User: The target is the reductase component of p-hydroxyphenylacetate 3-hydroxylase from Burkholderiales.

Target sequence: MDLPTPAALRAALGRFATGVTIVTTQAPDGAPVGLTVNSFNSLSLQPPLVLWSLALTSRARGIFQTAAFRAIHVLAAGQQALAQRFASREGDRWAGVDWTPSAHGAPLLNGCAAVLECRQRRCYVEGDHVLFVEEVLRCQHHAAAAPLLYHAGRFEIMASRSA

Starting minibinder: MKVTKLDGYYEVDAKEKGLDFFFVYSPKSNKILSRNPNQENATREEVREAAEKIIRRLFGEDVRFRISARKDEDGYWYVSVRLLKR

This is the structural model for those sequences.
Amino acid sequence: MDLPTPAALRAALGRFATGVTIVTTQAPDGAPVGLTVNSFNSLSLQPPLVLWSLALTSRARGIFQTAAFRAIHVLAAGQQALAQRFASREGDRWAGVDWTPSAHGAPLLNGCAAVLECRQRRCYVEGDHVLFVEEVLRCQHHAAAAPLLYHAGRFEIMASRSA
Amino acid sequence: MKVTKLDGYYEVDAKEKGLDFFFVYSPKSNKILSRNPNQENATREEVREAAEKIIRRLFGEDVRFRISARKDEDGYWYVSVRLLKR
């Protein structure tokens, strides 16, 4: 029995459209840390849990694995540039970014469709990723904000209604 | 023991006395943190002692530091180390 190739699996997974998030935390030296993630999903309402995963090769793995608190930002359609900034390997992702610290130190980004302030509940190393289970401590949303989408390796927006 | 240098900090994978540790070390803040799930039969003192040995292997036998180890409600060991200057 043959397992799927990585290319075949990626192609299949690409058919599943997602939202786009930026997850932020504070490094041990106080510096802001953030990265763009499309592996976010809901998990539980009682207790309030969400999940996301991070490649073991990520430069942020150690910081997120050891940090207690983070914030997860569901991006709005107009935030593609912000998503690209936090997905890139460029030097200073934070220069010129509009943010304020949460009560626990995680950066809060403005203009998002939703923000979830979280405490890391558990993490699991599985295959080539670490899976985080997060307890949501506080959440806010803006129902009028159209979400930024990710599909087939591309950022997309929802089509306008004809009427 | 494996040490990986990153921008502004180090990741350390180590095993001591059968206990696995993944540390993040920040030279700027002199903080070292670990949070590990797979220590279910270890006592606080065993975790502390193993972590102390790893710290001395990394920084020398005469390094001064404060260390705490606690188990959170989900069974994860949280180890926090602060290196002391003198």

Reply: All structures and binding effects here are predictions from modelled interfaces, not measurements.

User: What does L6I do to the binder?

Reply: It is predicted to improve binding. On the binder's first strand, L6 only grazes the target's R59, whereas I6 rests against it, perhaps because isoleucine branches closer to the backbone. The binder's Y9 also gains contact with target A27 and D29, though its R35 moves near the like-charged target R119. This variant becomes the reference.

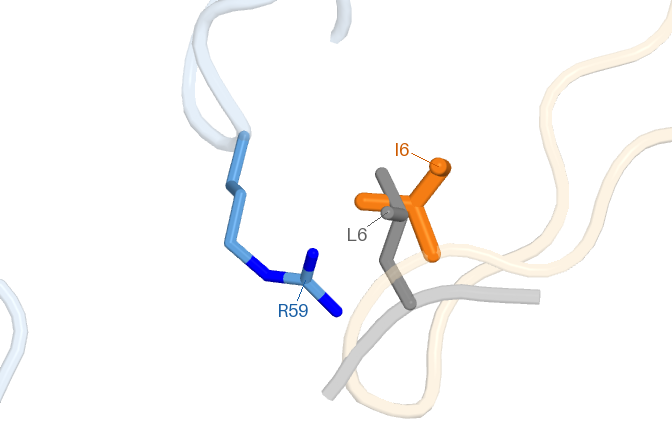
L6I beside target R59, with the old side chain in gray, the new one in orange and target residues in blue. Here and below, any dashes link polar atoms that lie close in one sampled model; the text counts only contacts that most of the models share.

User: What about S26D with K31Q?

Reply: The pair underperforms badly in silico. In the reference, binder S26 skims the target's P28–D29 loop and binder K31 lies against P28. The variant has no reliable modelled placement. Adding an acid and removing a base near target D29 could cause repulsion, but neither change is tested alone.

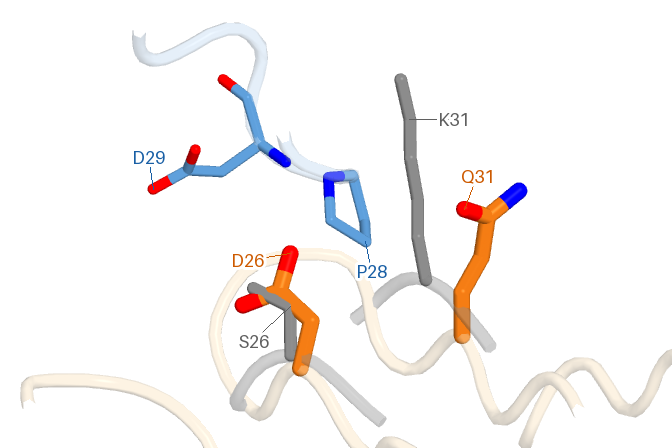
S26D and K31Q with target P28 and D29.

User: And Y9F together with F22M?

Reply: These are predicted to impair binding severely. Binder Y9, on the second strand, touches target A27, D29 and I63 and hydrogen-bonds to D29, while binder F22, on the third, covers the target helix at R61, G62, Q65 and T66. No dependable complex emerges for the variant. Phenylalanine lacks tyrosine's hydrogen-bonding hydroxyl, a plausible cost, though F22M may contribute.

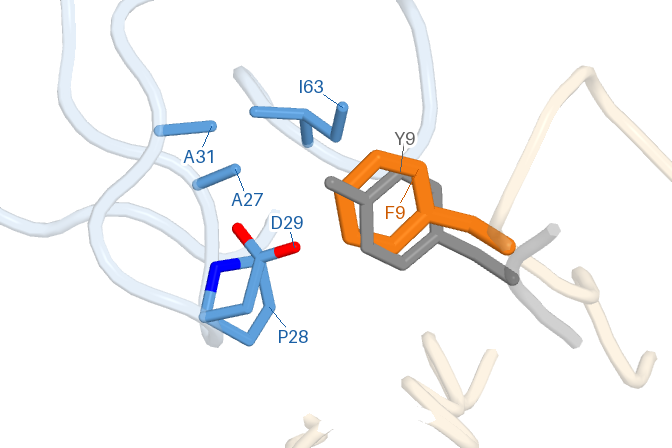
Y9F among target A27, P28, D29, A31 and I63.

User: How does L33W fare?

Reply: It falls far behind the reference in silico. L33, on the binder's fourth strand, sits against target P28, and with tryptophan there the binder's position becomes uncertain. The large, rigid ring system may not fit beside that loop.

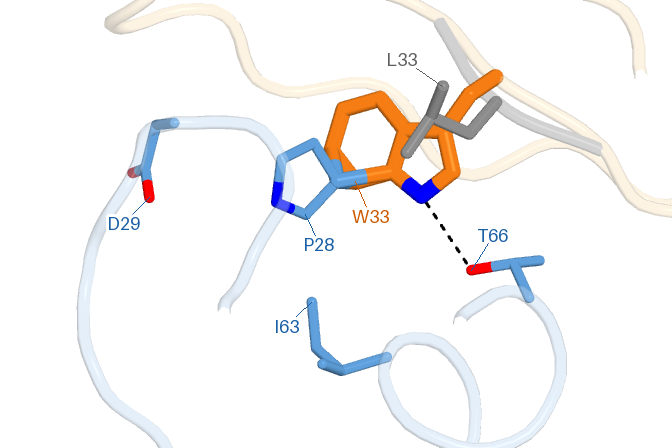
L33W near target P28, D29, I63 and T66.

User: What happens with S26H and S34H?

Reply: Predicted binding is greatly impaired. The binder's serines make only glancing contact, S26 with target P28 and D29, and S34 with target T66. The histidine variant yields no trustworthy arrangement. Either ring might crowd a spot that accommodates serine, but their effects cannot be separated.

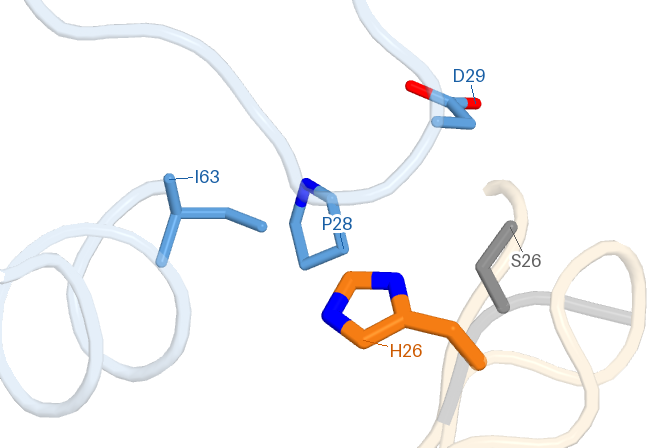
S26H near target P28, D29 and I63.

User: What is the effect of K28Y?

Reply: It underperforms by a wide margin in silico. This binder loop position just brushes target D29 as either lysine or tyrosine, so the contacts do not explain the drop. Losing a positive charge near that acid is one possibility.

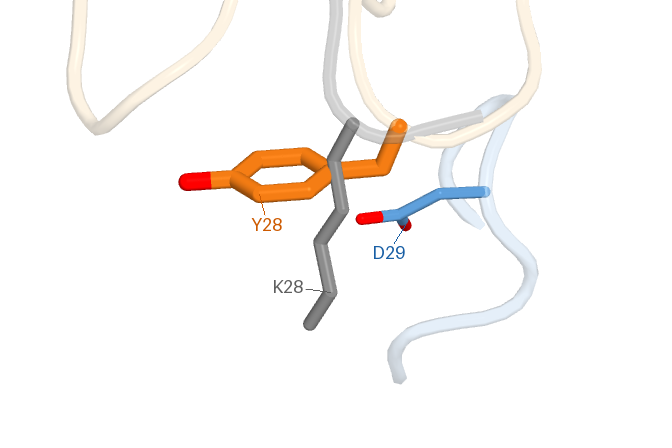
K28Y beside target D29.

User: How about Y9T plus S29R?

Reply: Together they are predicted to impair binding sharply. Binder Y9 and S29 both meet target D29 in the reference, and the variant has no credible docked position. Threonine is probably too short to span target A27, D29 and I63 as tyrosine does, although the bulky arginine could also be responsible.

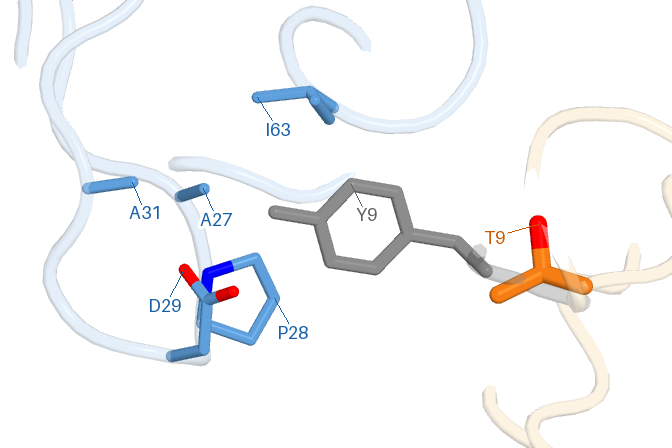
Y9T with target A27, P28, D29, A31 and I63.

User: What does L33H do?

Reply: It underperforms in silico, though less than L33W. Histidine keeps leucine's contact with target P28 and adds nothing, so the contacts offer no clear cause. Both results are consistent with rings fitting poorly here.

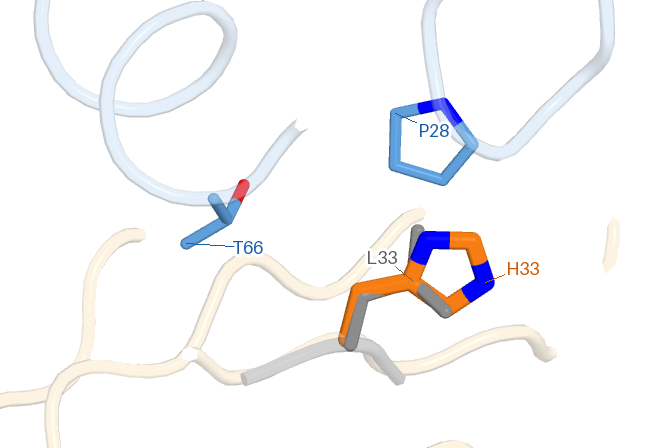
L33H with target P28 and T66.

User: And F22L combined with L33Q?

Reply: This variant outperforms the reference in silico. Binder L22 keeps contact with target Q65 and T66 but gives up R61 and G62. Binder Q33 still meets target P28 and now also touches and hydrogen-bonds to T66, suggesting that a flexible, neutral amide suits the space between loop and helix.

Elsewhere, binder Y9, V24 and S26 gain contact with target P28, I63 and D29, respectively, and binder R35 is no longer close to target R119. Neither change can take sole credit, and both enter the reference.

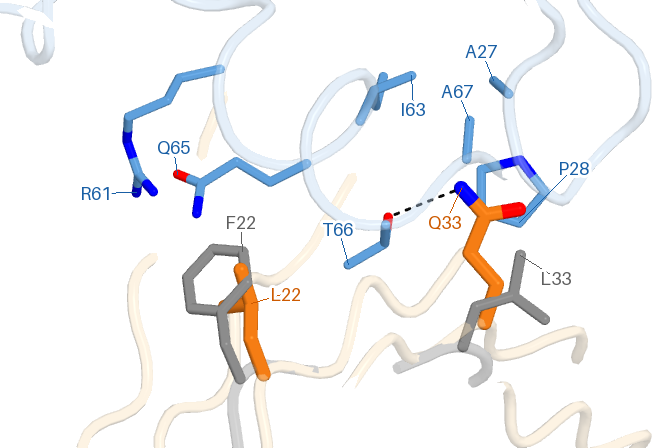
F22L and L33Q among target A27, P28, R61, I63, Q65, T66 and A67.

User: What about Y78F?

Reply: It is predicted to impair binding. Either ring, on the binder's sixth strand, lies against target A68. Binder E11 gains contact with target G62, but binder Y9 loses target P28, and the salt bridge from binder D72 to target R119 disappears. Removing the hydroxyl may subtly shift how the binder sits.

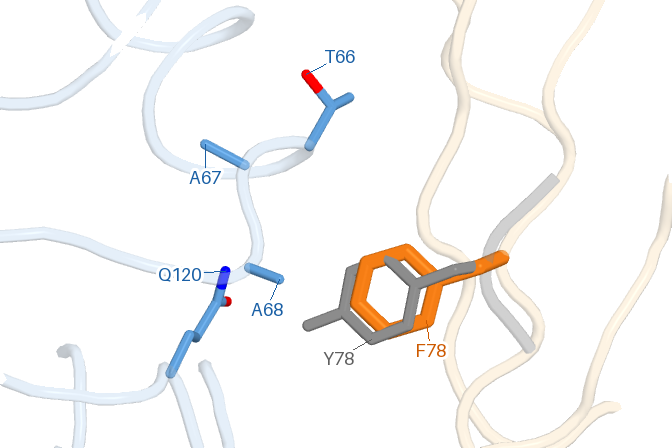
Y78F near target T66, A67, A68 and Q120.

User: What comes of G8K with S34G?

Reply: The pair is predicted to improve binding. Binder G8, in a loop, has no lasting target contact, while K8 forms a salt bridge with target D29. Binder position 34 only grazes target T66 before and after. The gain comes despite binder Y9 losing target P28 and binder R35 losing a hydrogen bond to the backbone of target R121. The new charge pair is a likely contributor, but it is not isolated. Both changes carry forward into the reference.

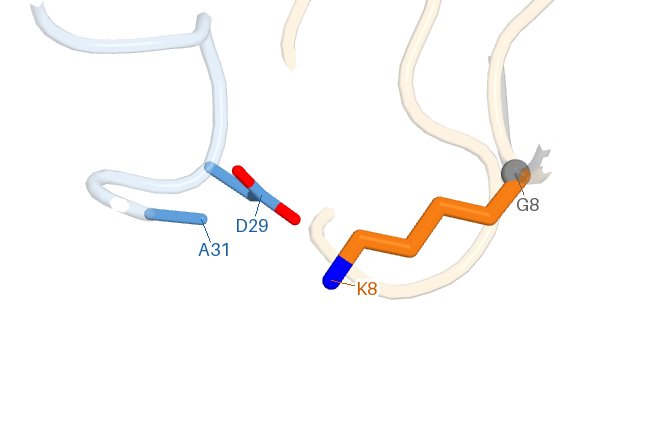
G8K with target D29 and A31.

User: How do S29A and D72N fare?

Reply: They underperform in silico. Binder A29 touches target D29 just as serine does. On the fifth strand, binder N72 trades aspartate's salt bridge with target R119 for a hydrogen bond to the backbone of target Q120, and binder D74 also loses its bridge to R119. Poorer charge pairing may explain the decline, though S29A could share in it.

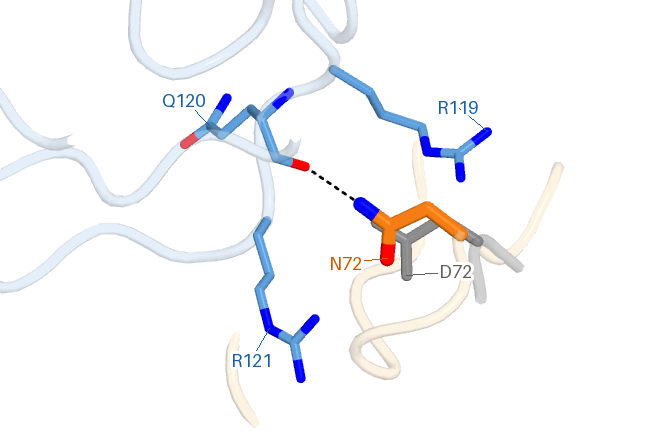
D72N beside target R119, Q120 and R121.

User: What about R35L with Y78F?

Reply: A large impairment of binding is predicted. Binder R35, on the fourth strand, touches target T66 and Q120 and hydrogen-bonds to Q120; leucine keeps only T66. Binder F78 retains target A68 but loses T66. Although binder Y9 regains target P28, binder E73 and D74 lose their salt bridges to target R119.

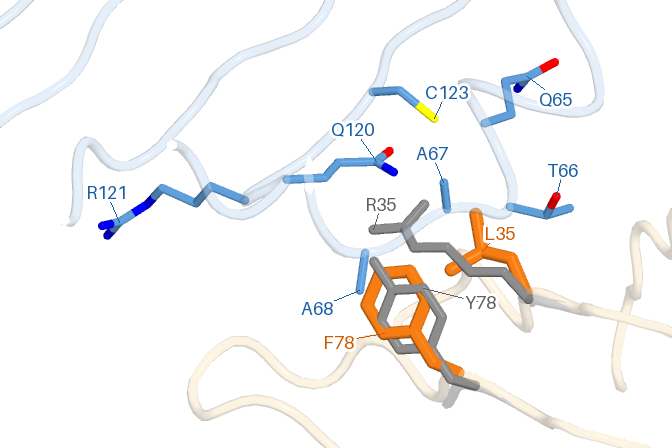
R35L and Y78F with target Q65, T66, A67, A68, Q120, R121 and C123.

User: And Y78F alone on the current reference?

Reply: It underperforms in silico, but less than with R35L, which suggests that losing the long, polar arginine has its own cost. Binder F78 touches more of the target than tyrosine does, adding A67 and Q120 to T66 and A68. However, binder S26 loses target D29, while target R119 loses its close fit with binder E73 and its bridge to binder D74. Extra local contact apparently does not offset those losses.

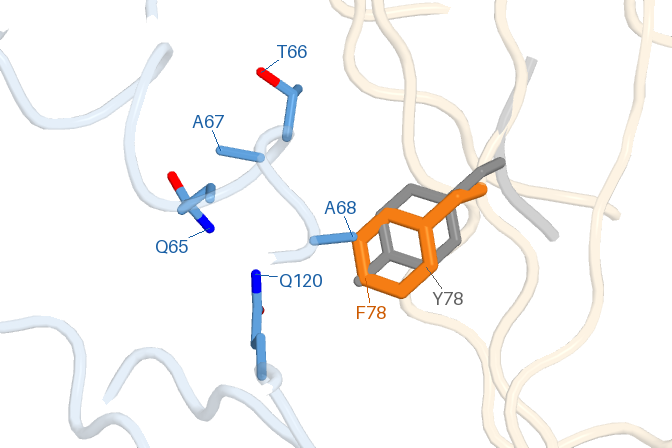
Y78F among target Q65, T66, A67, A68 and Q120.

User: What do K8A and S26A do?

Reply: They are predicted to impair binding. Binder A8 cannot form lysine's salt bridge with target D29 and has no persistent contact, whereas binder A26 still touches D29. Target R119 again loses the same interactions with binder E73 and D74. This fits a useful role for K8, without excluding an effect of S26A.

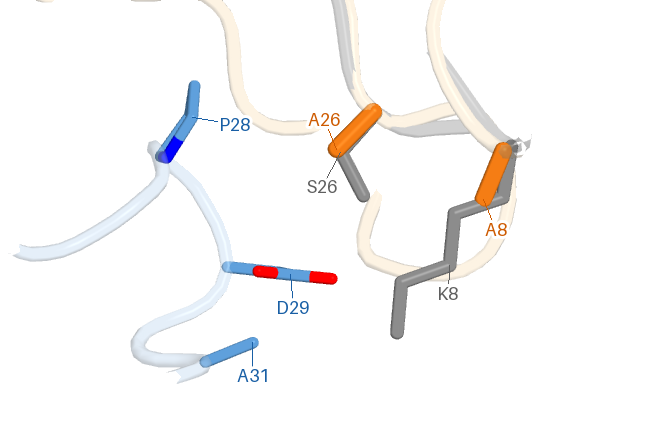
S26A and K8A near target P28, D29 and A31.

User: How about Q33D with R70L?

Reply: In silico, this variant underperforms heavily. Binder D33 keeps target P28 but loses glutamine's contact and hydrogen bond with T66, possibly because it is shorter and charged. On the fifth strand, binder R70 skims target A68, while leucine makes no stable contact. Binder R35 gains a hydrogen bond to the backbone of target Q65, and binder D7 fits less closely against target R59. Either change could drive the drop.

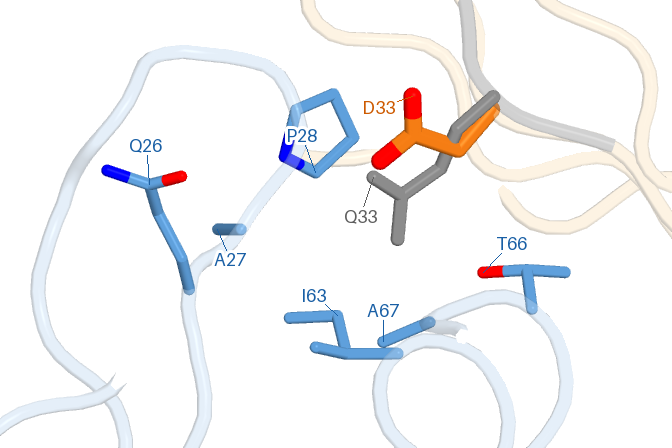
Q33D with target Q26, A27, P28, I63, T66 and A67.

User: And D74L with Y76W?

Reply: Binding is predicted to be strongly impaired. Binder D74, in a loop, forms salt bridges with target R119 and R121, whereas leucine merely rests against R121. On the sixth strand, W76 keeps tyrosine's contact with target R122 but not its hydrogen bond. Binder D72 also loses its bridge to target R119, and binder E73 its close fit there. This arginine-rich strand seems to favor polar partners over hydrophobic ones, although the changes are not separated.

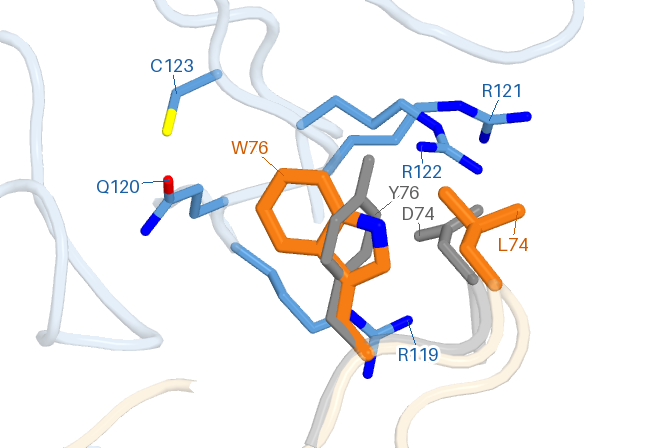
D74L and Y76W along target R119, Q120, R121, R122 and C123.

User: Which design is best overall?

Reply: The reference carrying L6I, G8K, F22L, L33Q and S34G far outperforms the starting design in silico, and its interface is modelled with confidence.

Final sequence: MKVTKIDKYYEVDAKEKGLDFLFVYSPKSNKIQGRNPNQENATREEVREAAEKIIRRLFGEDVRFRISARKDEDGYWYVSVRLLKR

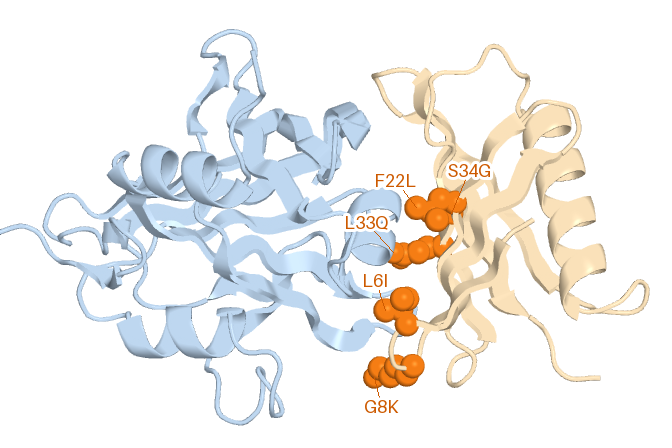
The whole final complex, with the target in pale blue, the binder in pale orange and side chains that differ from the start as orange spheres.

User: What does this target want from a binder?

Reply: At the target's A27–D29 loop, the predictions favor lysine at binder position 8 to pair with D29, tyrosine at 9 to hydrogen-bond to it, small residues at 26 and 29, and lysines kept at 28 and 31.

Around the target's R59 and the following helix, they favor binder I6 and D7 against R59, E11 pairing with R61, and the aliphatic L22 and V24 on the helix surface. A neutral glutamine at binder position 33 links target P28 and T66.

For the target's R119–R122 strand, they favor acids at binder positions 72 to 74, with R35 and Y76 hydrogen-bonding to target Q120 and R122. Nearby, binder position 78 prefers tyrosine to phenylalanine.

The predictions disfavor rings at binder position 33 and tyrosine at 28. Less certainly, because the evidence comes from paired changes, they also disfavor bulky residues at 26, 29 or 34, added acids near the target's P28–D29 loop, and removing the charged or hydrogen-bonding groups that face its arginine-rich strand.